Side-chain replacements in a minibinder against TsaE

The target was the tRNA threonylcarbamoyladenosine biosynthesis protein TsaE from Pseudomonadota: MTKQVIFNNQTETEDFAKALALKLKPGNVIRLLGPLGSGKSVIARTIIKALGTKEKHIPSPTYTLVQAYDDTTTPIAHMDLYRLDDADEIFDLDIEYYLENGILLVEWPQIADIHLPKNCITIEFEPSTEDSDIRKATVSGIEI

The starting design was a 93-residue minibinder: SEDIEKIQEELEALEAEFEARLEQAPEEHEKEFEKFLKDVRDMREFVEDFVAKIEGMPEEEREREEKDIVVQMREDIRLLREDFDEFLEEIAQ

Here is the predicted structure of the unmutated complex.
């Protein structure tokens, strides 16, 4: 089922992500789509924090491709595939371990979609205006 | 470009700030300060590699790539400051 959600500010985005985190289980994959700066990182960081990491900083995986968290309730990998050139490069990121045993948060998943499960959770942000805190997203693959 | 140069200058200043704070950090928090500093250094390394990569691109492609990276890095720097400020508040209590 697909549902449109409106976030009036970052706090509402964070509240949504906390609620989503409560429903996540090993094997779940969250595809995060939308333009740069849309809210994808806020969703991912909030989920990682809500699942119990003790890390004080949640860096973007843009610069390292993957950030992994083993101190959470369930192992998490947070990936950003924006700069990948080939779908098969995702296997260099240990994706199979997280597909089987953990939670996978994937920003810019399109290049690797053929390797992701059919039942992914998808959050797709629309482009936003530069002067607005309002973000709109379409959510599918989970009831929340 | 001018936007990339400004980001490089900002990251250089952040690295210097975080190095100074790490030098003065309480022993019990040194690992956390090191992780913040590492993120800044990873960003600096990335942008240096990015600049070298785009030198060989056609002008249209180079401009598009720079715009995307500038937007991404500005957001990531904002979130880094947010985490850092929160961390400082926690250890002040």
């Amino acid at each position: 089922m697909t549902k449109q959600v409106i976030f009036n500010n970052q706090t509402e985005t964070e509240d949504f992500a906390k609620a989503l985190a409560l429903k996540l289980k090993p094997g779940n994959v969250i595809r995060l789509l939308g333009p740069l700066g849309s809210g994808k990182s806020v969703i991912a960081r909030t989920i990682i924090k809500a699942l119990g990491t003790k890390e004080k900083h949640i860096p973007s995986p843009t610069y390292t491709l993957v950030q992994a968290y083993d101190d959470t309730t369930t192992p998490i990998a947070h990936m950003d595939l924006y700069r990948l050139d080939d779908a098969d490069e995702i296997f260099d990121l240990d994706i199979e371990y997280y597909l089987e045993n953990g939670i996978l948060l994937v920003e810019w998943p399109q290049i690797a979609d053929i390797h992701l499960p059919k039942n992914c959770i998808t959050i797709e942000f629309e482009p936003s205006t530069e002067d607005s805190d309002i973000r709109k997203a379409t959510v599918s693959g989970i009831e929340i | 470009s001018e936007d990339i140069e400004k980001i490089q200058e900002e990251l250089e200043a952040l690295e210097a700030e975080f190095e100074a704070r790490l030098e003065q950090a309480p022993e019990e928090h040194e690992k956390e300060f090191e992780k913040f500093l590492k993120d800044v250094r990873d960003m600096r390394e990335f942008v240096e590699d990015f600049v070298a990569k785009i030198e060989g691109m056609p002008e249209e492609e180079r401009e598009r790539e720079e715009k995307d990276i500038v937007v991404q890095m500005r957001e990531d720097i904002r979130l880094l400051r947010e985490d850092f400020d929160e961390f400082l508040e926690e250890i002040a209590q």

The site consisted mostly of target loops. One stretch ran from charged E55 and K56 through H57 to Y63 and T64, with L36, Y82 and the helical R45 also taking part. The binder lay against it with helices 2 and 3. All structures and binding effects here were computed, and none was measured. Each candidate was made from the best design so far, the parent, and compared with it.

The first candidate carried D42->E in helix 2, where the aspartate had rested against target T64. Its predicted binding was judged about equivalent, and the parent stayed. The glutamate only grazed T64, so the extra reach apparently offered nothing useful.

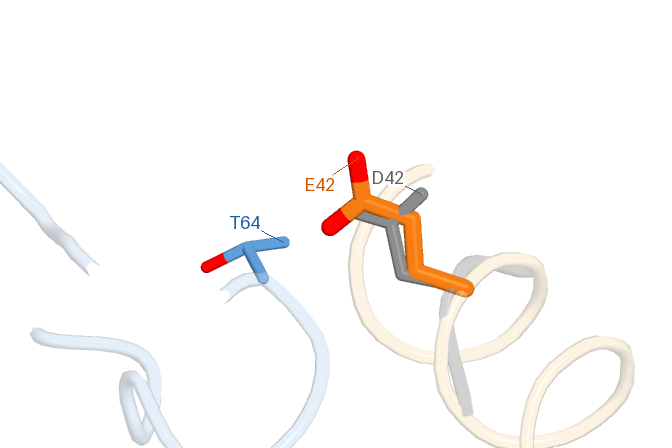
D42->E beside target T64, with the old side chain gray, the new one orange and target residues blue. These views use one predicted model apiece and draw its polar contacts as dashes; some don't hold up in repeat predictions, and the text doesn't count them.

D39->N removed the charge from a helix 2 residue that hydrogen-bonded to target H57 and lay against both H57 and P59. Following this replacement, the binder was predicted to bind less tightly. Asparagine kept the hydrogen bond but lost P59, suggesting that the charge or the exact fit of aspartate mattered too.

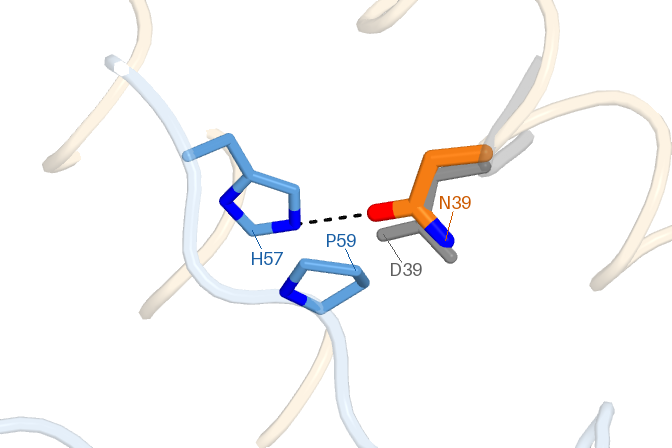
D39->N with target H57 and P59.

M43->V/D76->L/E82->A/D83->Y altered both binding helices. Binder M43 had touched target Y63, D76 had hydrogen-bonded to target S60 and Y63, and E82 had skimmed target Q10. Binder D83 had made salt bridges to target R45 and K49 and hydrogen bonds to H57 and the I58 backbone. With these introduced, predicted affinity fell sharply. No reliable binding arrangement emerged. Losing the aspartates' polar bonds was a plausible cause, though no replacement was isolated.

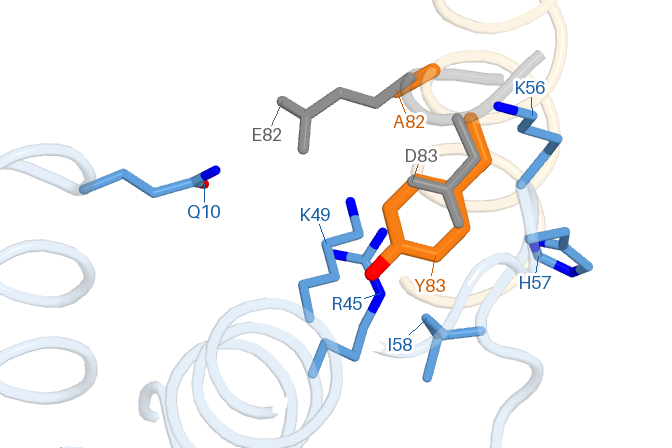
D83->Y and E82->A laid onto the parent's pose, near target Q10, R45, K49 and H57.

In E32->R/I69->V/F87->I/E90->Q, most of the old residues had faced target K56: E32 brushed it, F87 leaned on it and E90 paired with its charge. Binder I69 had no lasting contact. The variant's computed affinity sank far below the parent's, and it could not be placed with confidence. Removing acids and adding arginine around a lysine may have been unfavorable.

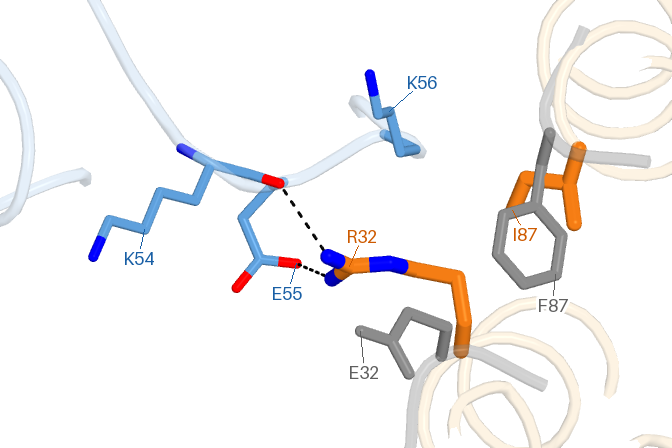
E32->R and F87->I with target K54, E55 and K56.

Next came Q24->A/H29->N/E32->H/K35->V. Binder Q24 and H29 had made no steady contact, while on helix 2, E32 had brushed target K56 and K35 had formed a salt bridge with target E55. Predicted binding improved, and this became the parent. H32 now sat against target K56 and V35 against target H57, while A24 and N29 stayed uninvolved. The new packing may have outweighed the lost salt bridge, but the credit belonged to the set.

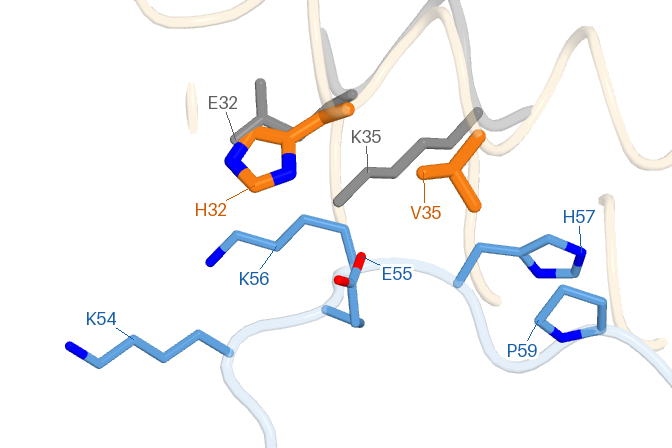
K35->V and E32->H with target E55, K56, H57 and P59.

M43->Q/Q72->L/D83->K changed the methionine on target Y63, a helix 3 glutamine on target L36, and the aspartate bridging target R45 and K49. Its modelled binding was judged far worse than the parent's. Q43 still met target Y63 and L72 moved to target T62, but K83 barely reached target H57, and binder R78 lost a hydrogen bond to target Q10. Reversing a charge beside basic residues was a likely contributor.

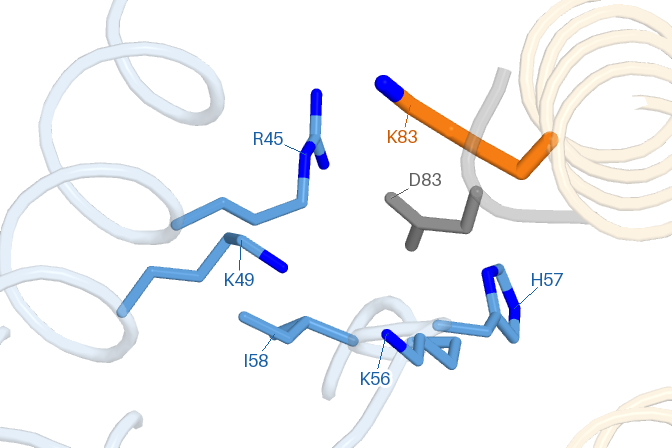
D83->K with target R45, K49, H57 and I58.

L80->F enlarged a helix 3 side chain that lay against target H57. Following this replacement, the binder was expected to bind more tightly, and F80 was carried forward. Its partner was still H57, so the contacts alone did not explain the gain. An aromatic ring may simply have covered the imidazole better than leucine did.

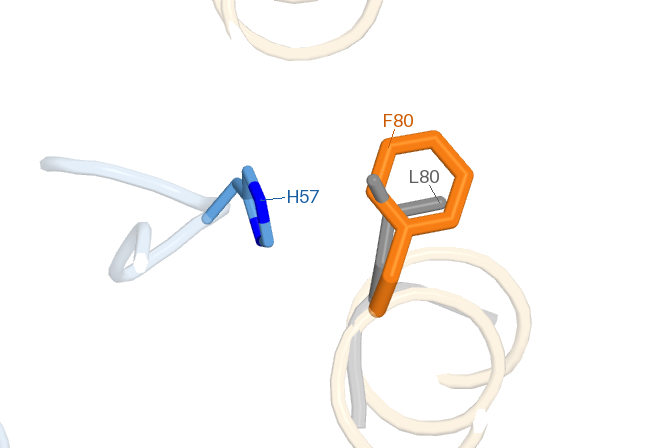
L80->F beside target H57.

In F36->L/L79->E/E90->D, the phenylalanine had touched target K56 and H57, the leucine target R45, and the glutamate target K56. With these introduced, computed affinity fell steeply. E79 gained a salt bridge to R45 and D90 kept the one to K56, but the new leucine held only H57. Binder H32, V35 and R78 also lost contacts. Looser packing along helix 2 may have cost more than the new charge pair supplied.

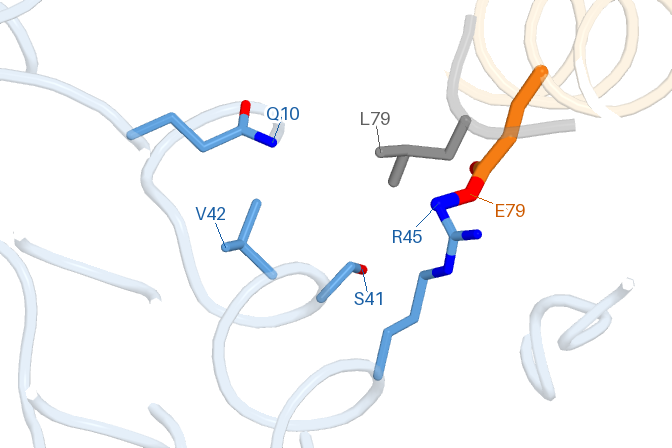
L79->E with target Q10, S41, V42 and R45.

D42->L/D83->N/E90->Y removed the acids that had met target T64, the R45/K49/H57 patch and K56, respectively. Predicted affinity sank far below the parent's. L42 made only glancing contact, and Y90 rested on K56 without a salt bridge. N83 hydrogen-bonded to R45 and H57 but lacked the salt bridges and the bond to the target backbone. Binder E82 picked up R45, evidently too little to offset the losses.

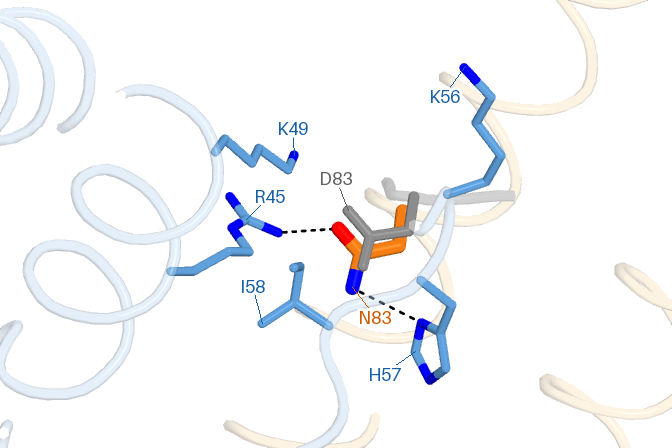
D83->N with target R45, K49, H57 and I58.

K31->H/E63->Q/L79->Q changed two residues without steady contacts, along with the helix 3 leucine on target R45. Modelled binding improved, making this the new parent. H31 lay against target E55 and hydrogen-bonded to it, and Q79 stayed on R45, although the bonds to target Q10 and the contact of F36 with target K56 disappeared. Reaching E55 and placing a polar group by the arginine could both have helped, but neither was tested alone.

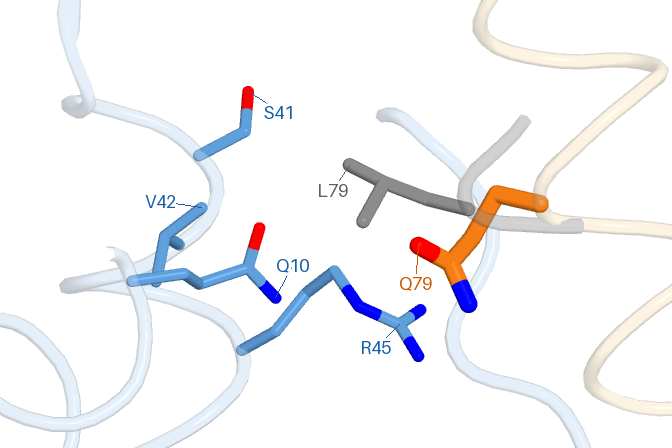
L79->Q with target Q10, S41, V42 and R45.

F36->M put a flexible chain in place of the helix 2 ring on target H57. Against the parent, its predicted binding was judged worse. Methionine still touched H57, but binder V35 and F87 lost their packing and D83 its bond to the target I58 backbone. The ring seemed to support the contacts around it.

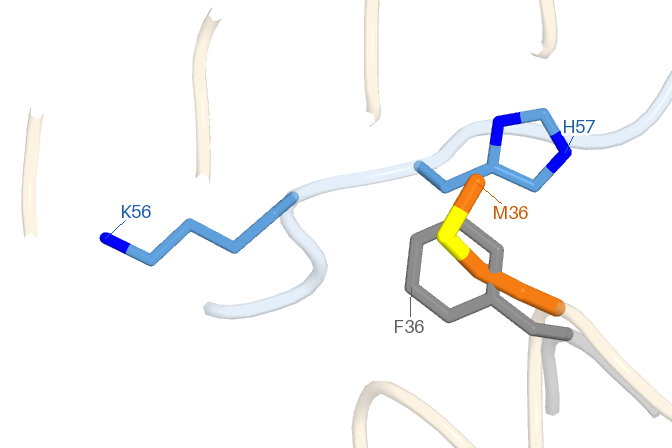
F36->M with target K56 and H57.

H32->W/D68->F/Q79->D/F87->W replaced residues resting on target K56, L36, R45 and K56, respectively. Following these changes, the binder was predicted to bind less tightly. All kept their partners, while W32 added target E55, F68 added target Y82 and D79 formed a salt bridge with R45. Helix 2 also gained contacts around target Y63, but binder H31 and V35 lost theirs. The bulky rings may have displaced useful neighbors, though the contacts gave no clear explanation.

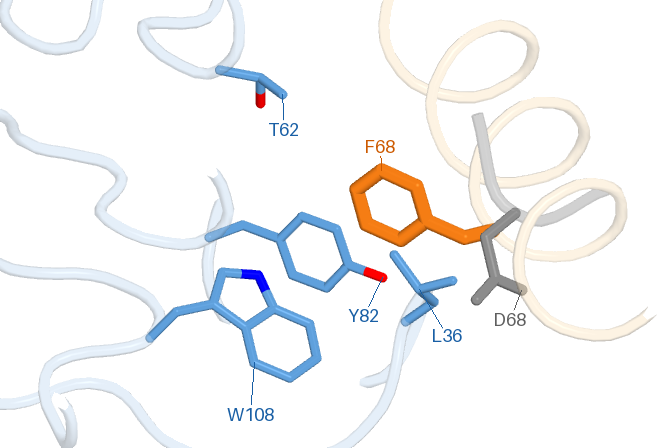
D68->F with target L36, T62, Y82 and W108.

M43->H changed only the helix 2 methionine that lay against target Y63. With histidine introduced, predicted affinity fell a long way. H43 made no stable contact, binder D76 no longer packed against Y63, D42 left target T64, and E65 lost a salt bridge to target R83. The tyrosine probably needed a long, flexible, nonpolar neighbor, which also fitted the earlier candidates containing valine or glutamine here.

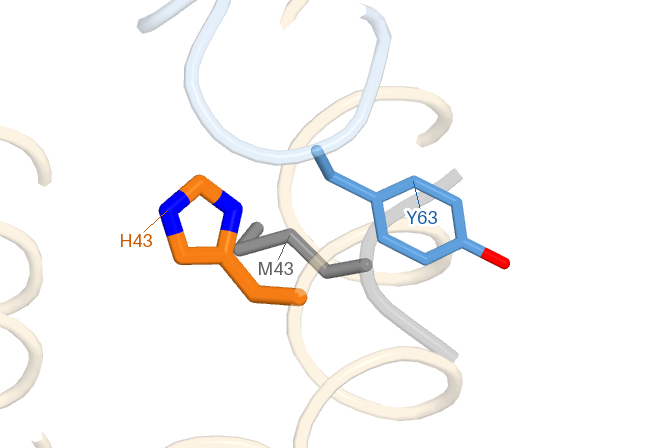
M43->H beside target Y63.

F36->I exchanged the ring on target H57 for a branched aliphatic side chain. The variant's expected affinity sank far below the parent's. Isoleucine still reached H57, yet binder V35 lost that contact, D83 lost its bond to the target backbone, and E65 parted from target R83. As with methionine, hydrophobicity seemed insufficient without the size and flat shape of phenylalanine.

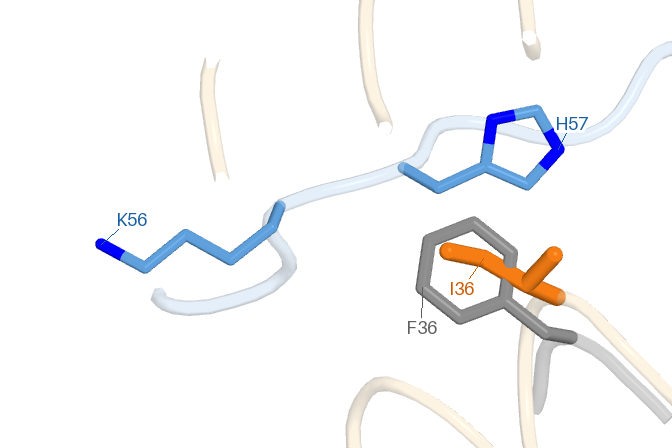
F36->I with target K56 and H57.

In H32->Y/K53->R/D83->F, the histidine had touched target K56, the lysine had paired with target D85, and the aspartate had bonded to target R45, H57 and I58. Computed binding worsened. Y32 stayed on K56, R53 found no steady partner, and F83 spread across target R45, K49, H57 and I58. Nonpolar packing apparently did not make up for the polar bonds lost at positions 53 and 83.

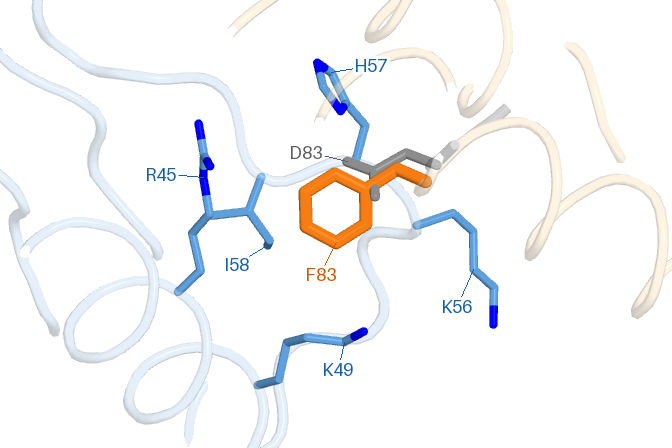
D83->F with target R45, K49, H57 and I58.

F36->E/M73->E/D76->K/F80->W replaced both phenylalanines on target H57, plus the helix 3 methionine and aspartate on target Y63. Its predicted binding was judged far worse than the parent's, and no dependable complex was obtained. Putting charges into nonpolar packing positions was a likely problem, although the individual effects could not be separated.

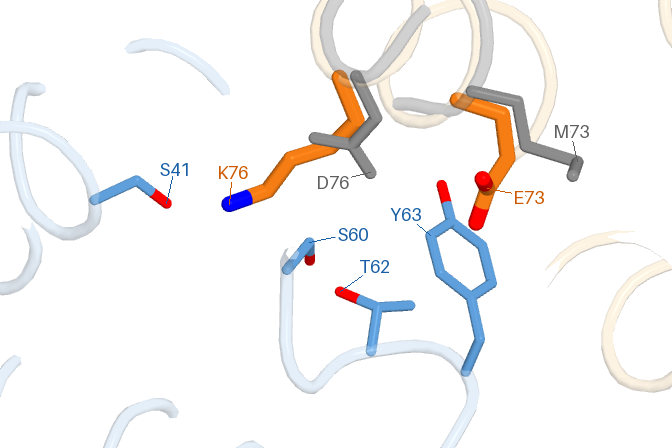
D76->K and M73->E laid onto the parent's pose, near target S41, S60, T62 and Y63.

The best design overall combined Q24->A/H29->N/E32->H/K35->V, L80->F and K31->H/E63->Q/L79->Q. It had a confidently modelled interface and was predicted to bind far better than the start. Its sequence was: SEDIEKIQEELEALEAEFEARLEAAPEENEHHFEVFLKDVRDMREFVEDFVAKIEGMPEEERQREEKDIVVQMREDIRQFREDFDEFLEEIAQ

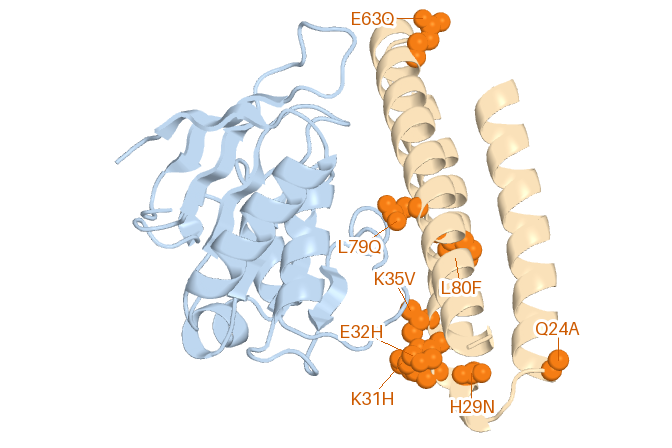
The final complex, with the target pale blue, the binder pale orange and side chains that differ from the start as orange spheres.

For this target, the predictions favored close packing around its H57 and Y63, combined with well-placed acids. At H57 they preferred phenylalanine at binder positions 36 and 80 and aspartate at 39, each supported by a single replacement. At Y63 they preferred methionine at 43, accompanied by binder F46, M73 and the hydrogen-bonding D76. Every candidate that removed binder D83, the link to target R45, H57 and the I58 backbone, was predicted to bind more weakly, though each carried other changes too.

At the edge of the site, the favored design had H31 on target E55, H32, F87 and E90 around target K56, V35 on target H57 and neutral Q79 on target R45, all on the evidence of grouped replacements. The predictions argued against nonaromatic residues at 36, shorter or polar ones at 43, and sets that stripped the acids from 76, 83 or 90. Extra bulk or a new salt bridge to target R45 did not raise predicted affinity in candidates that also lost contacts along the target's E55 to H57 stretch.